The target is the maltose and glucose-specific IIC component of a bacterial PTS system.

Target sequence: MIKKFNFKTPGREDEKTDEVVVDEVAVDSQKSRPHTIIDAFGGKGNIVDLDNCATRLRVTVKDPELVKKNAFPATGSKGVIMNGTGVQVVYGPQVSVIKNEIEEILEQ

Starting binder sequence: SREYLRRLATGFDENDEEEVTIRIYQIVDYGVENRMSEREFRRILRRNGSAFIVPRAIRLFRSVLAFQAAPAARRAAAAQ

Co-folded model of the target and the binder:
Amino acid sequence: MIKKFNFKTPGREDEKTDEVVVDEVAVDSQKSRPHTIIDAFGGKGNIVDLDNCATRLRVTVKDPELVKKNAFPATGSKGVIMNGTGVQVVYGPQVSVIKNEIEEILEQ
Amino acid sequence: SREYLRRLATGFDENDEEEVTIRIYQIVDYGVENRMSEREFRRILRRNGSAFIVPRAIRLFRSVLAFQAAPAARRAAAAQ
Repeated sequence: MIKKFNFKTPGREDEKTDEVVVDEVAVDSQKSRPHTIIDAFGGKGNIVDLDNCATRLRVTVKDPELVKKNAFPATGSKGVIMNGTGVQVVYGPQVSVIKNEIEEILEQ
Repeated sequence: SREYLRRLATGFDENDEEEVTIRIYQIVDYGVENRMSEREFRRILRRNGSAFIVPRAIRLFRSVLAFQAAPAARRAAAAQ
């Protein structure tokens, strides 16, 4: 016969804050995924056209020398193809959502 | 058409994993854009593609079709 026990203190989920109350510490330089992607293309002014296939972004840029190919992996890309001013970035099935996020920023 | 898909399934460096990955995505995009059924896509790839890429392309094609069939709210959540 086995028994007993336990008791466990449940995780005390106190949102009680041991945190510092005031957050005036840092410059908030948040860079979201779509901002990082735009920067990787050389910035908003370097993007001439933005479209997508089922799994890839298809972007036309003004100056391909401004494109930071090595910045794309951190954004979840699986590969980058450049051919002249055409840049294709592989993201997978979610690419249309990524494109929409970028478009929202470009419209600001 | 089937001819472009056959060409995509060949002519790349199988030892370059980034190139292999890019090619698999191009193959799948072609199949989706041309509205191929999974059965037709599988048949053409098995007949023409290397055993190295074919299972990966079929798996990806299936997942793309499933994603596109999902409601928009679920697609947005899956992209996070």

All structures and binding outcomes described here come from computed predictions, not from measurements.

The first trial makes G49->A in a binder loop, where the glycine has no steady contact with the target. Under this edit, predicted binding is better. The alanine makes no lasting contact either, so any benefit is probably indirect, perhaps from a less flexible loop. The edit is kept in the parent sequence, the best design so far and the basis for each new trial.

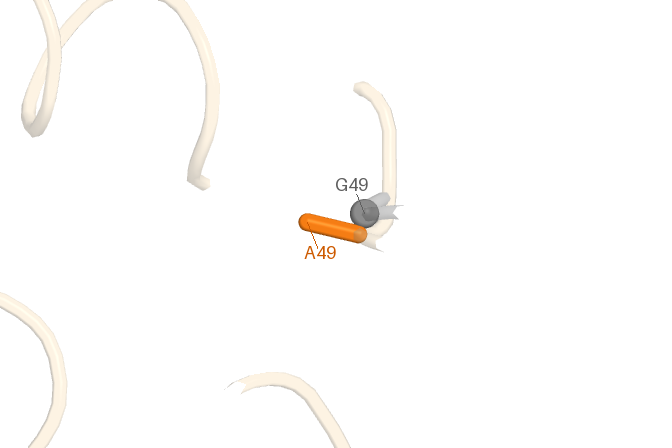
Binder edit G49->A, with the old side chain in gray and the new one in orange; target residues, blue in the close-ups, are too distant to be drawn here. In every panel, a dashed line is a polar contact in that particular model; a bond that most other predictions lack is treated as absent in the text.

Trial 2 makes V64->K in binder helix 4, where the valine rests against target P93. Predicted affinity for this variant goes down sharply, and the binder can no longer be placed on the target with confidence. A long, charged lysine is probably a poor partner for the nonpolar proline ring. The parent sequence keeps V64.

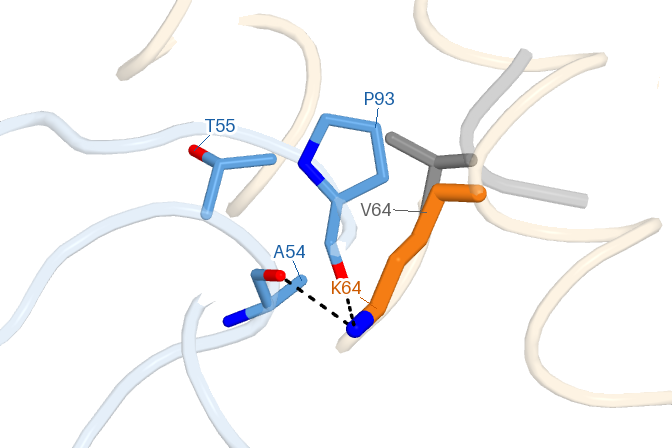
Binder edit V64->K, shown with target A54, T55 and P93.

Trial 3 makes A70->S at a binder loop position with no regular target partner. Placed in the parent sequence, it shifts predicted binding favorably. The serine stays off the target, but the backbone of binder A76 gains a hydrogen bond to target N100, so the altered loop may help seat helix 5. The edit is carried forward alongside G49->A.

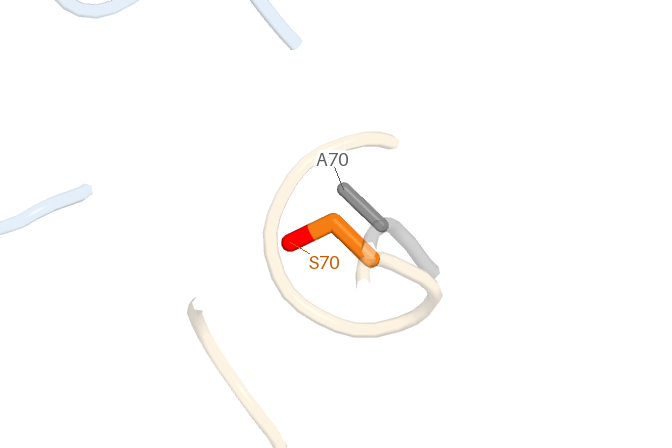
Binder edit A70->S, with no target residue near enough to draw.

Trial 4 makes I22->G in binder helix 2, where the isoleucine lies against G79 and I81 on a target strand. If this edit is made, the binder is expected to bind far worse. G22 holds no steady contact. The likely cost is the loss of a hydrophobic side chain covering the strand, and glycine may also loosen the helix. I22 stays.

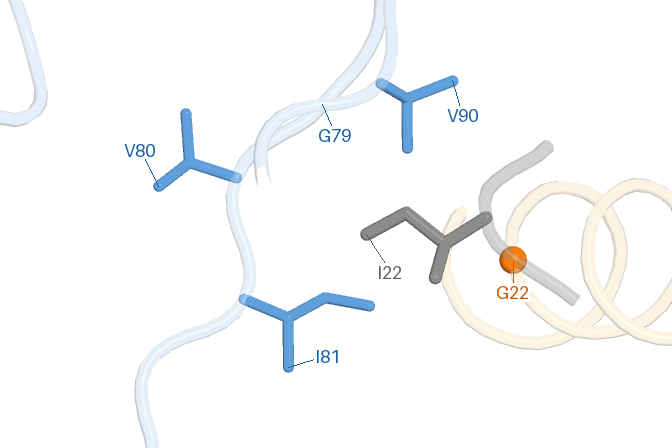
Binder edit I22->G beside target G79, V80, I81 and V90.

Trial 5 combines Y25->I/F67->V. Binder Y25 sits against target T55, K78, V90 and G92, while binder F67 meets target P93 and Q94. In this variant, predicted recognition of the target is much poorer, and no reliable bound arrangement emerges. Smaller, branched side chains probably cannot fill the space of the aromatic rings, although the loss cannot be assigned to either edit alone. Neither is kept.

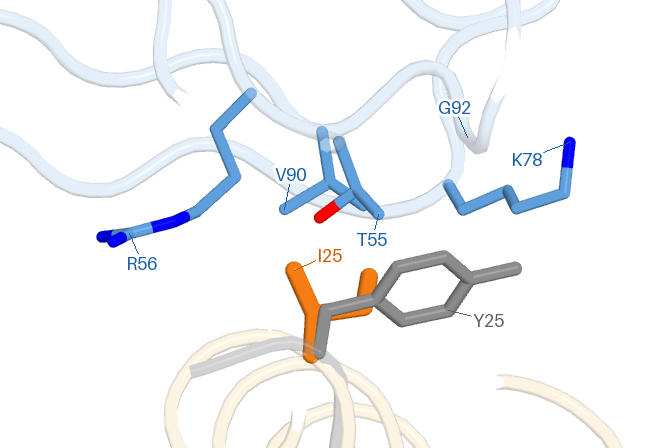
Binder edit Y25->I, overlaid on the parent's pose, with target T55, R56, K78, V90 and G92.

Trial 6 makes I22->W/Y25->N, replacing the isoleucine that covers target G79 and I81 and the tyrosine that meets target T55, K78, V90 and G92. Under these edits, modelled binding is far worse. W22 reaches target R56, I81, Q88 and V90, while N25 hydrogen-bonds to target T55 and touches T55, R56 and V90. Binder L60 also picks up target T55. These new contacts apparently do not make up for the original fit over target K78, G79 and G92, and both edits are dropped.

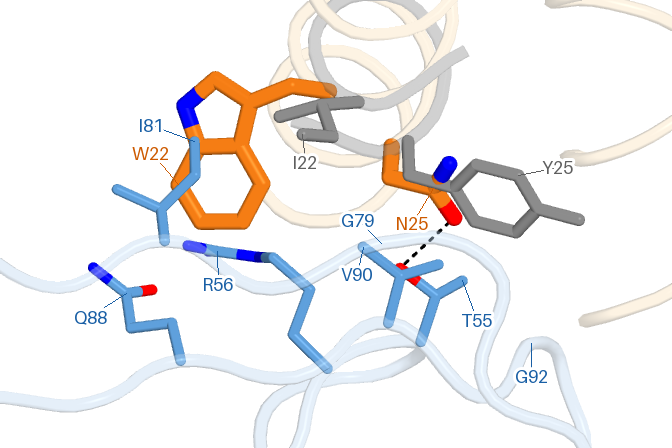
Binder edits I22->W/Y25->N among target T55, R56, G79, I81, Q88, V90 and G92.

Trial 7 makes Y25->F/A66->L. The tyrosine contacts target T55, K78, V90 and G92, whereas A66, in binder helix 4, has no steady partner on the target. Predicted affinity for the pair goes down steeply. F25 keeps the tyrosine's neighbors and L66 gains none, so the contacts do not explain the result. The missing hydroxyl could matter, or the larger leucine could disturb the binder's own packing. The parent sequence is unchanged.

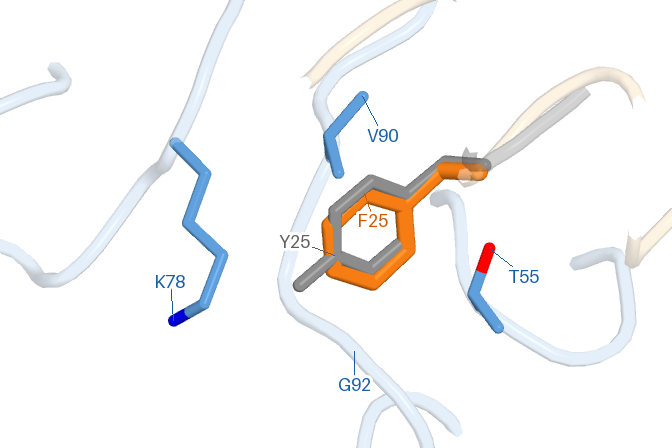
Binder edit Y25->F against target T55, K78, V90 and G92.

Trial 8 makes D29->W/V32->M in binder helix 2. D29 nestles against the target stretch from C53 to R56, hydrogen-bonding to the backbone and side chain of T55 and forming a salt bridge with R56. Binder V32 touches target A54. In the parent sequence, these edits shift predicted binding very unfavorably, leaving the binder's position uncertain. Tryptophan cannot reproduce the carboxylate's polar bonds, and either larger residue may crowd the target loop. Neither edit is retained.

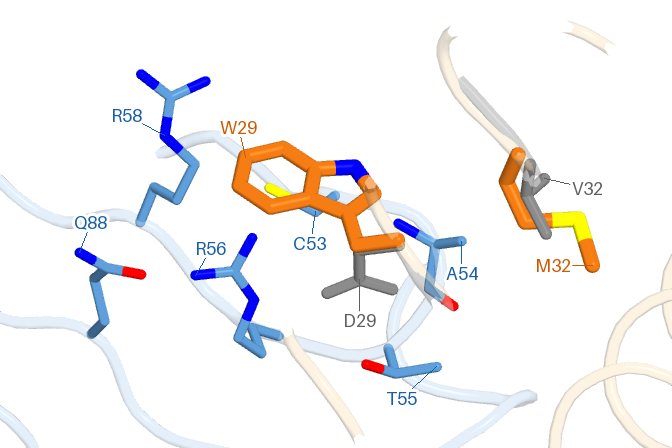
Binder edits D29->W/V32->M, overlaid on the parent's pose, with target C53, A54, T55, R56, R58 and Q88.

Trial 9 makes Q26->E, at a helix 2 glutamine that leans on target R56. With this edit made, the binder is expected to bind about equally well. E26 forms a salt bridge with that arginine. The pairing may add little because binder D29 already offers it a negative charge, or because water competes for the charged groups. The parent sequence keeps Q26.

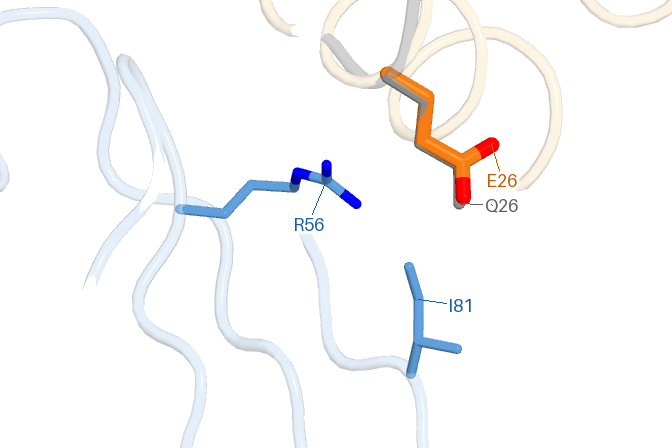
Binder edit Q26->E near target R56 and I81.

Trial 10 makes E18->D, earlier in helix 2, where the parent's glutamate only grazes target G79 and V80. In this variant, computed recognition of the target is essentially intact. The shorter aspartate has no steady contact, which suggests that the original touch contributes little. The edit is not taken up.

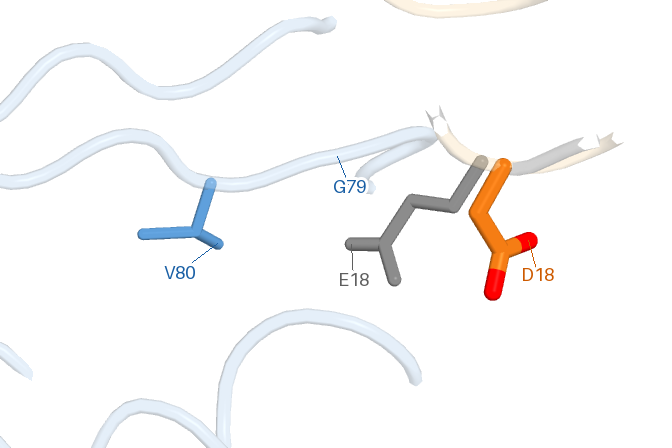
Binder edit E18->D, shown with target G79 and V80.

Trial 11 makes I53->F/S63->E in binder helix 4. I53 has no persistent target contact, and S63 just brushes target P93. Under these edits, predicted binding is largely unaffected. F53 remains off the target and E63 touches the proline just as lightly, so both positions seem peripheral to the interface. The parent sequence stays as it is.

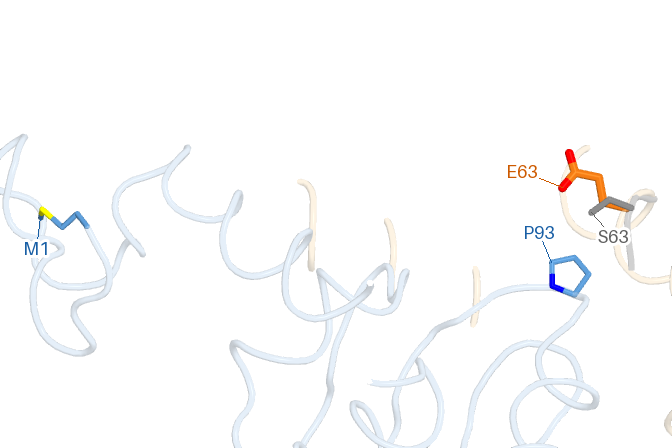
Binder edit S63->E, shown with target M1 and P93.

Trial 12 makes E33->R in binder helix 2, where the glutamate lightly touches target C53 and A54. Predicted affinity for this variant goes down. The arginine finds no steady partner. Losing so faint a contact seems a thin explanation, and the charge reversal may be unfavorable on a helix face that approaches target R56. E33 is retained.

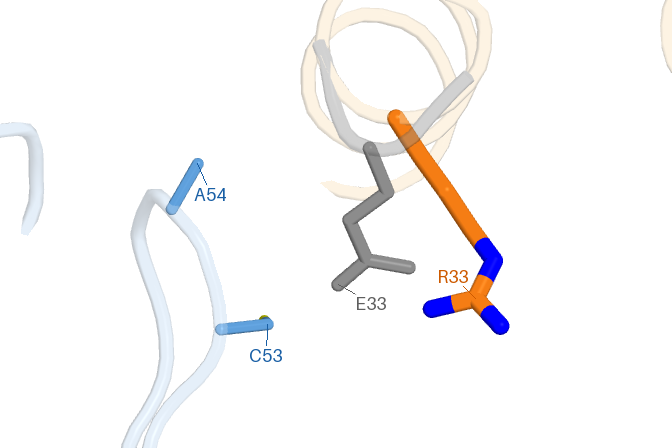
Binder edit E33->R beside target C53 and A54.

Trial 13 makes D29->L/A66->L, replacing the aspartate that bonds to target T55 and R56 and an alanine with no steady target contact. Introduced into the parent sequence, the pair shifts computed binding strongly for the worse, with no dependable model of the complex. Leucine resembles aspartate in shape, but its side chain offers neither hydrogen bonds nor charge. That is a plausible cause, though A66->L is also in the trial 7 variant and may carry its own cost. Both edits are discarded.

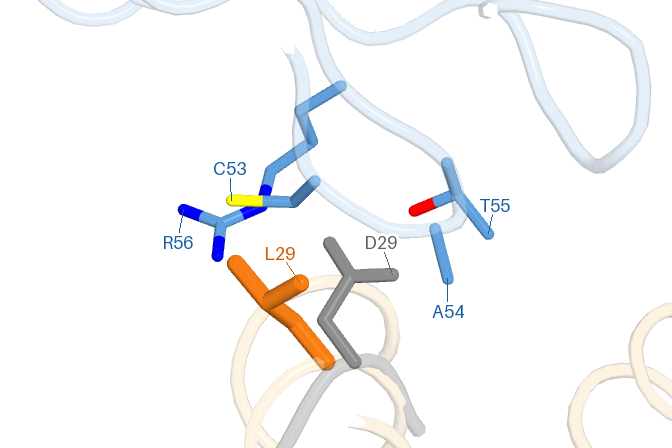
Binder edit D29->L, overlaid on the parent's pose, with target C53, A54, T55 and R56.

Trial 14 makes D29->K alone, at the same aspartate that hydrogen-bonds to target T55 and pairs with target R56. If this edit is made, the binder is predicted to bind far worse, and its placement becomes unreliable. Lysine puts a positive charge where the target presents an arginine and hydrogen-bond donors, probably turning attraction into repulsion. D29 stays.

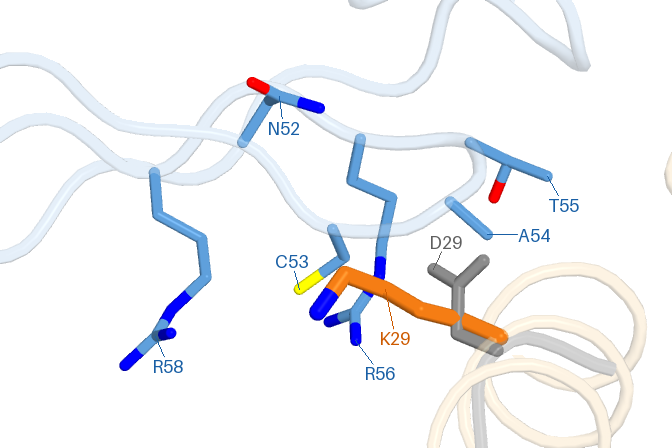
Binder edit D29->K, overlaid on the parent's pose, with target N52, C53, A54, T55, R56 and R58.

Trial 15 makes Q68->I in binder helix 4, where the glutamine has a glancing contact with target A54. In this variant, modelled recognition of the target is poorer. I68 holds no steady contact, while binder V64 gains target T55 and binder L60 loses target P93. This exchange suggests that helix 4 settles a little differently and fits less well. The parent sequence keeps Q68.

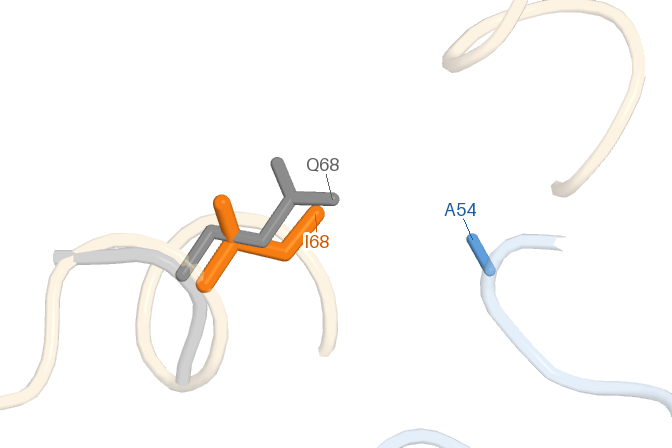
Binder edit Q68->I near target A54.

Trial 16 makes I22->E, at the isoleucine lying over target G79 and I81. Under this edit, predicted binding is much worse. E22 still touches target I81 but loses G79, and the binder shifts on the target. Together with the glycine result, this suggests that the strand needs a well-fitting nonpolar partner, and that a carboxylate is costly to bury there. The edit is dropped.

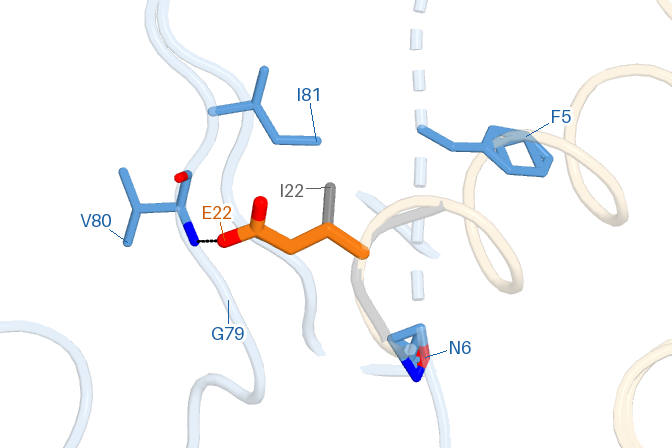
Binder edit I22->E, with the parent overlaid on the variant's pose, near target F5, N6, G79, V80 and I81.

Trial 17 makes Y25->M, at the tyrosine that spans target T55, K78, V90 and G92. Predicted affinity for this variant goes down. M25 keeps target T55, V90 and G92 and adds a hydrogen bond from its own backbone to T55, but it loses target K78. A flexible methionine seems to be only a partial substitute for the broad, rigid tyrosine. Y25 remains in the parent sequence.

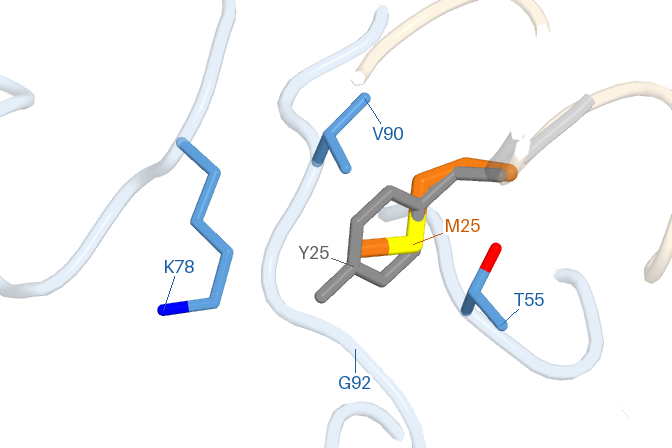
Binder edit Y25->M, with the parent overlaid on the variant's pose, against target T55, K78, V90 and G92.

Trial 18 makes D29->S, at the aspartate that lies along target C53 to R56 and bonds to T55 and R56. Placed in the parent sequence, it moves predicted binding in a strongly unfavorable direction. S29 still hydrogen-bonds to the backbone and side chain of target T55, but the salt bridge and close packing are gone. Elsewhere, the backbone of binder Y25 bonds to target T55, and binder E33 to the backbone of target A54. Hydrogen bonds alone therefore seem unable to replace the charge and fit of aspartate, which is retained.

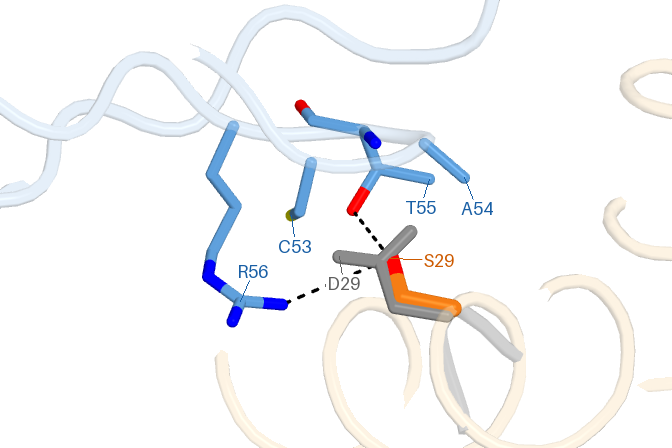
Binder edit D29->S, with the parent overlaid on the variant's pose, beside target C53, A54, T55 and R56.

Trial 19 makes G31->A/A73->G, in binder helices 2 and 5, where neither residue steadily contacts the target. If these edits are made, the binder is expected to bind better. The new residues also stay off the target, so their contacts offer no explanation. Alanine may stabilize the helix bearing I22, Y25 and D29, and glycine may let helix 5 adjust, but their effects cannot be separated. Both are carried forward.

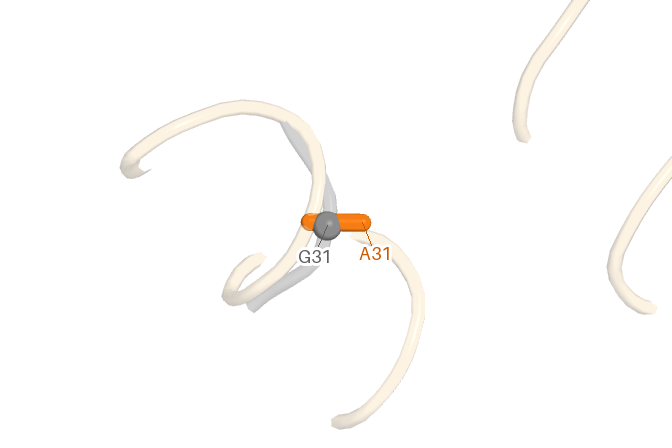
Binder edit G31->A, with no target residue close enough to show.

The best design overall carries G31->A/G49->A/A70->S/A73->G. It is predicted to bind far better than the starting design, and its interface is modelled with confidence.

Final binder sequence: SREYLRRLATGFDENDEEEVTIRIYQIVDYAVENRMSEREFRRILRRNASAFIVPRAIRLFRSVLAFQASPAGRRAAAAQ

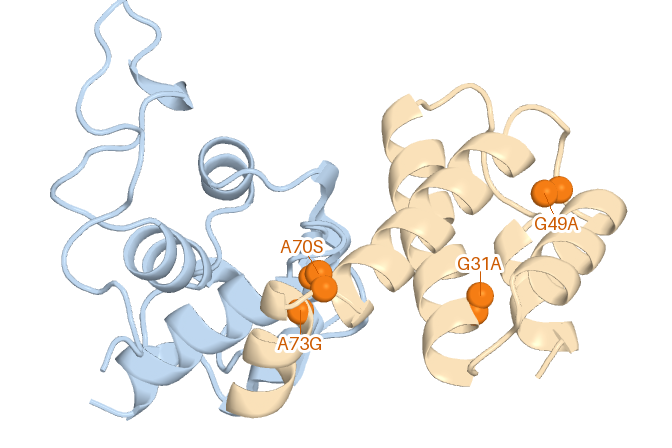
The whole final complex, with the target in pale blue, the binder in pale orange and the side chains that differ from the start as orange spheres.

Against this target, the predictions favor a binder helix presenting I22, Y25 and D29 on one face. Position 29 calls for aspartate, whose short, charged side chain hydrogen-bonds to the target loop at A54 and T55 and pairs with target R56. Position 25 does best with tyrosine across target T55, K78, V90 and G92, and position 22 with a medium-sized hydrophobic residue such as isoleucine over target G79 and I81. Binder V32 extends that face to target A54. On helix 4, nonpolar L60, V64 and F67 gather around target P93, although only V64 is tested alone. Near the binder's C-terminus, A76 meets target S96, V97 and N100, and Q80 hydrogen-bonds to target N52; neither position is tested directly.

The predictions argue against charged residues at binder positions 22 and 64, glycine at 22, and every replacement tried for Y25 or D29, some of them only in pairs. They also disfavor arginine at 33 and isoleucine at 68, and they leave leucine at 66 suspect. The edits tried at 18, 26, 53 and 63 are tolerated without benefit, even when a salt bridge is added. The predicted gains all come from positions with no steady target contact, so the favored approach is to preserve the contacting side chains and vary the loops and helix positions that support them.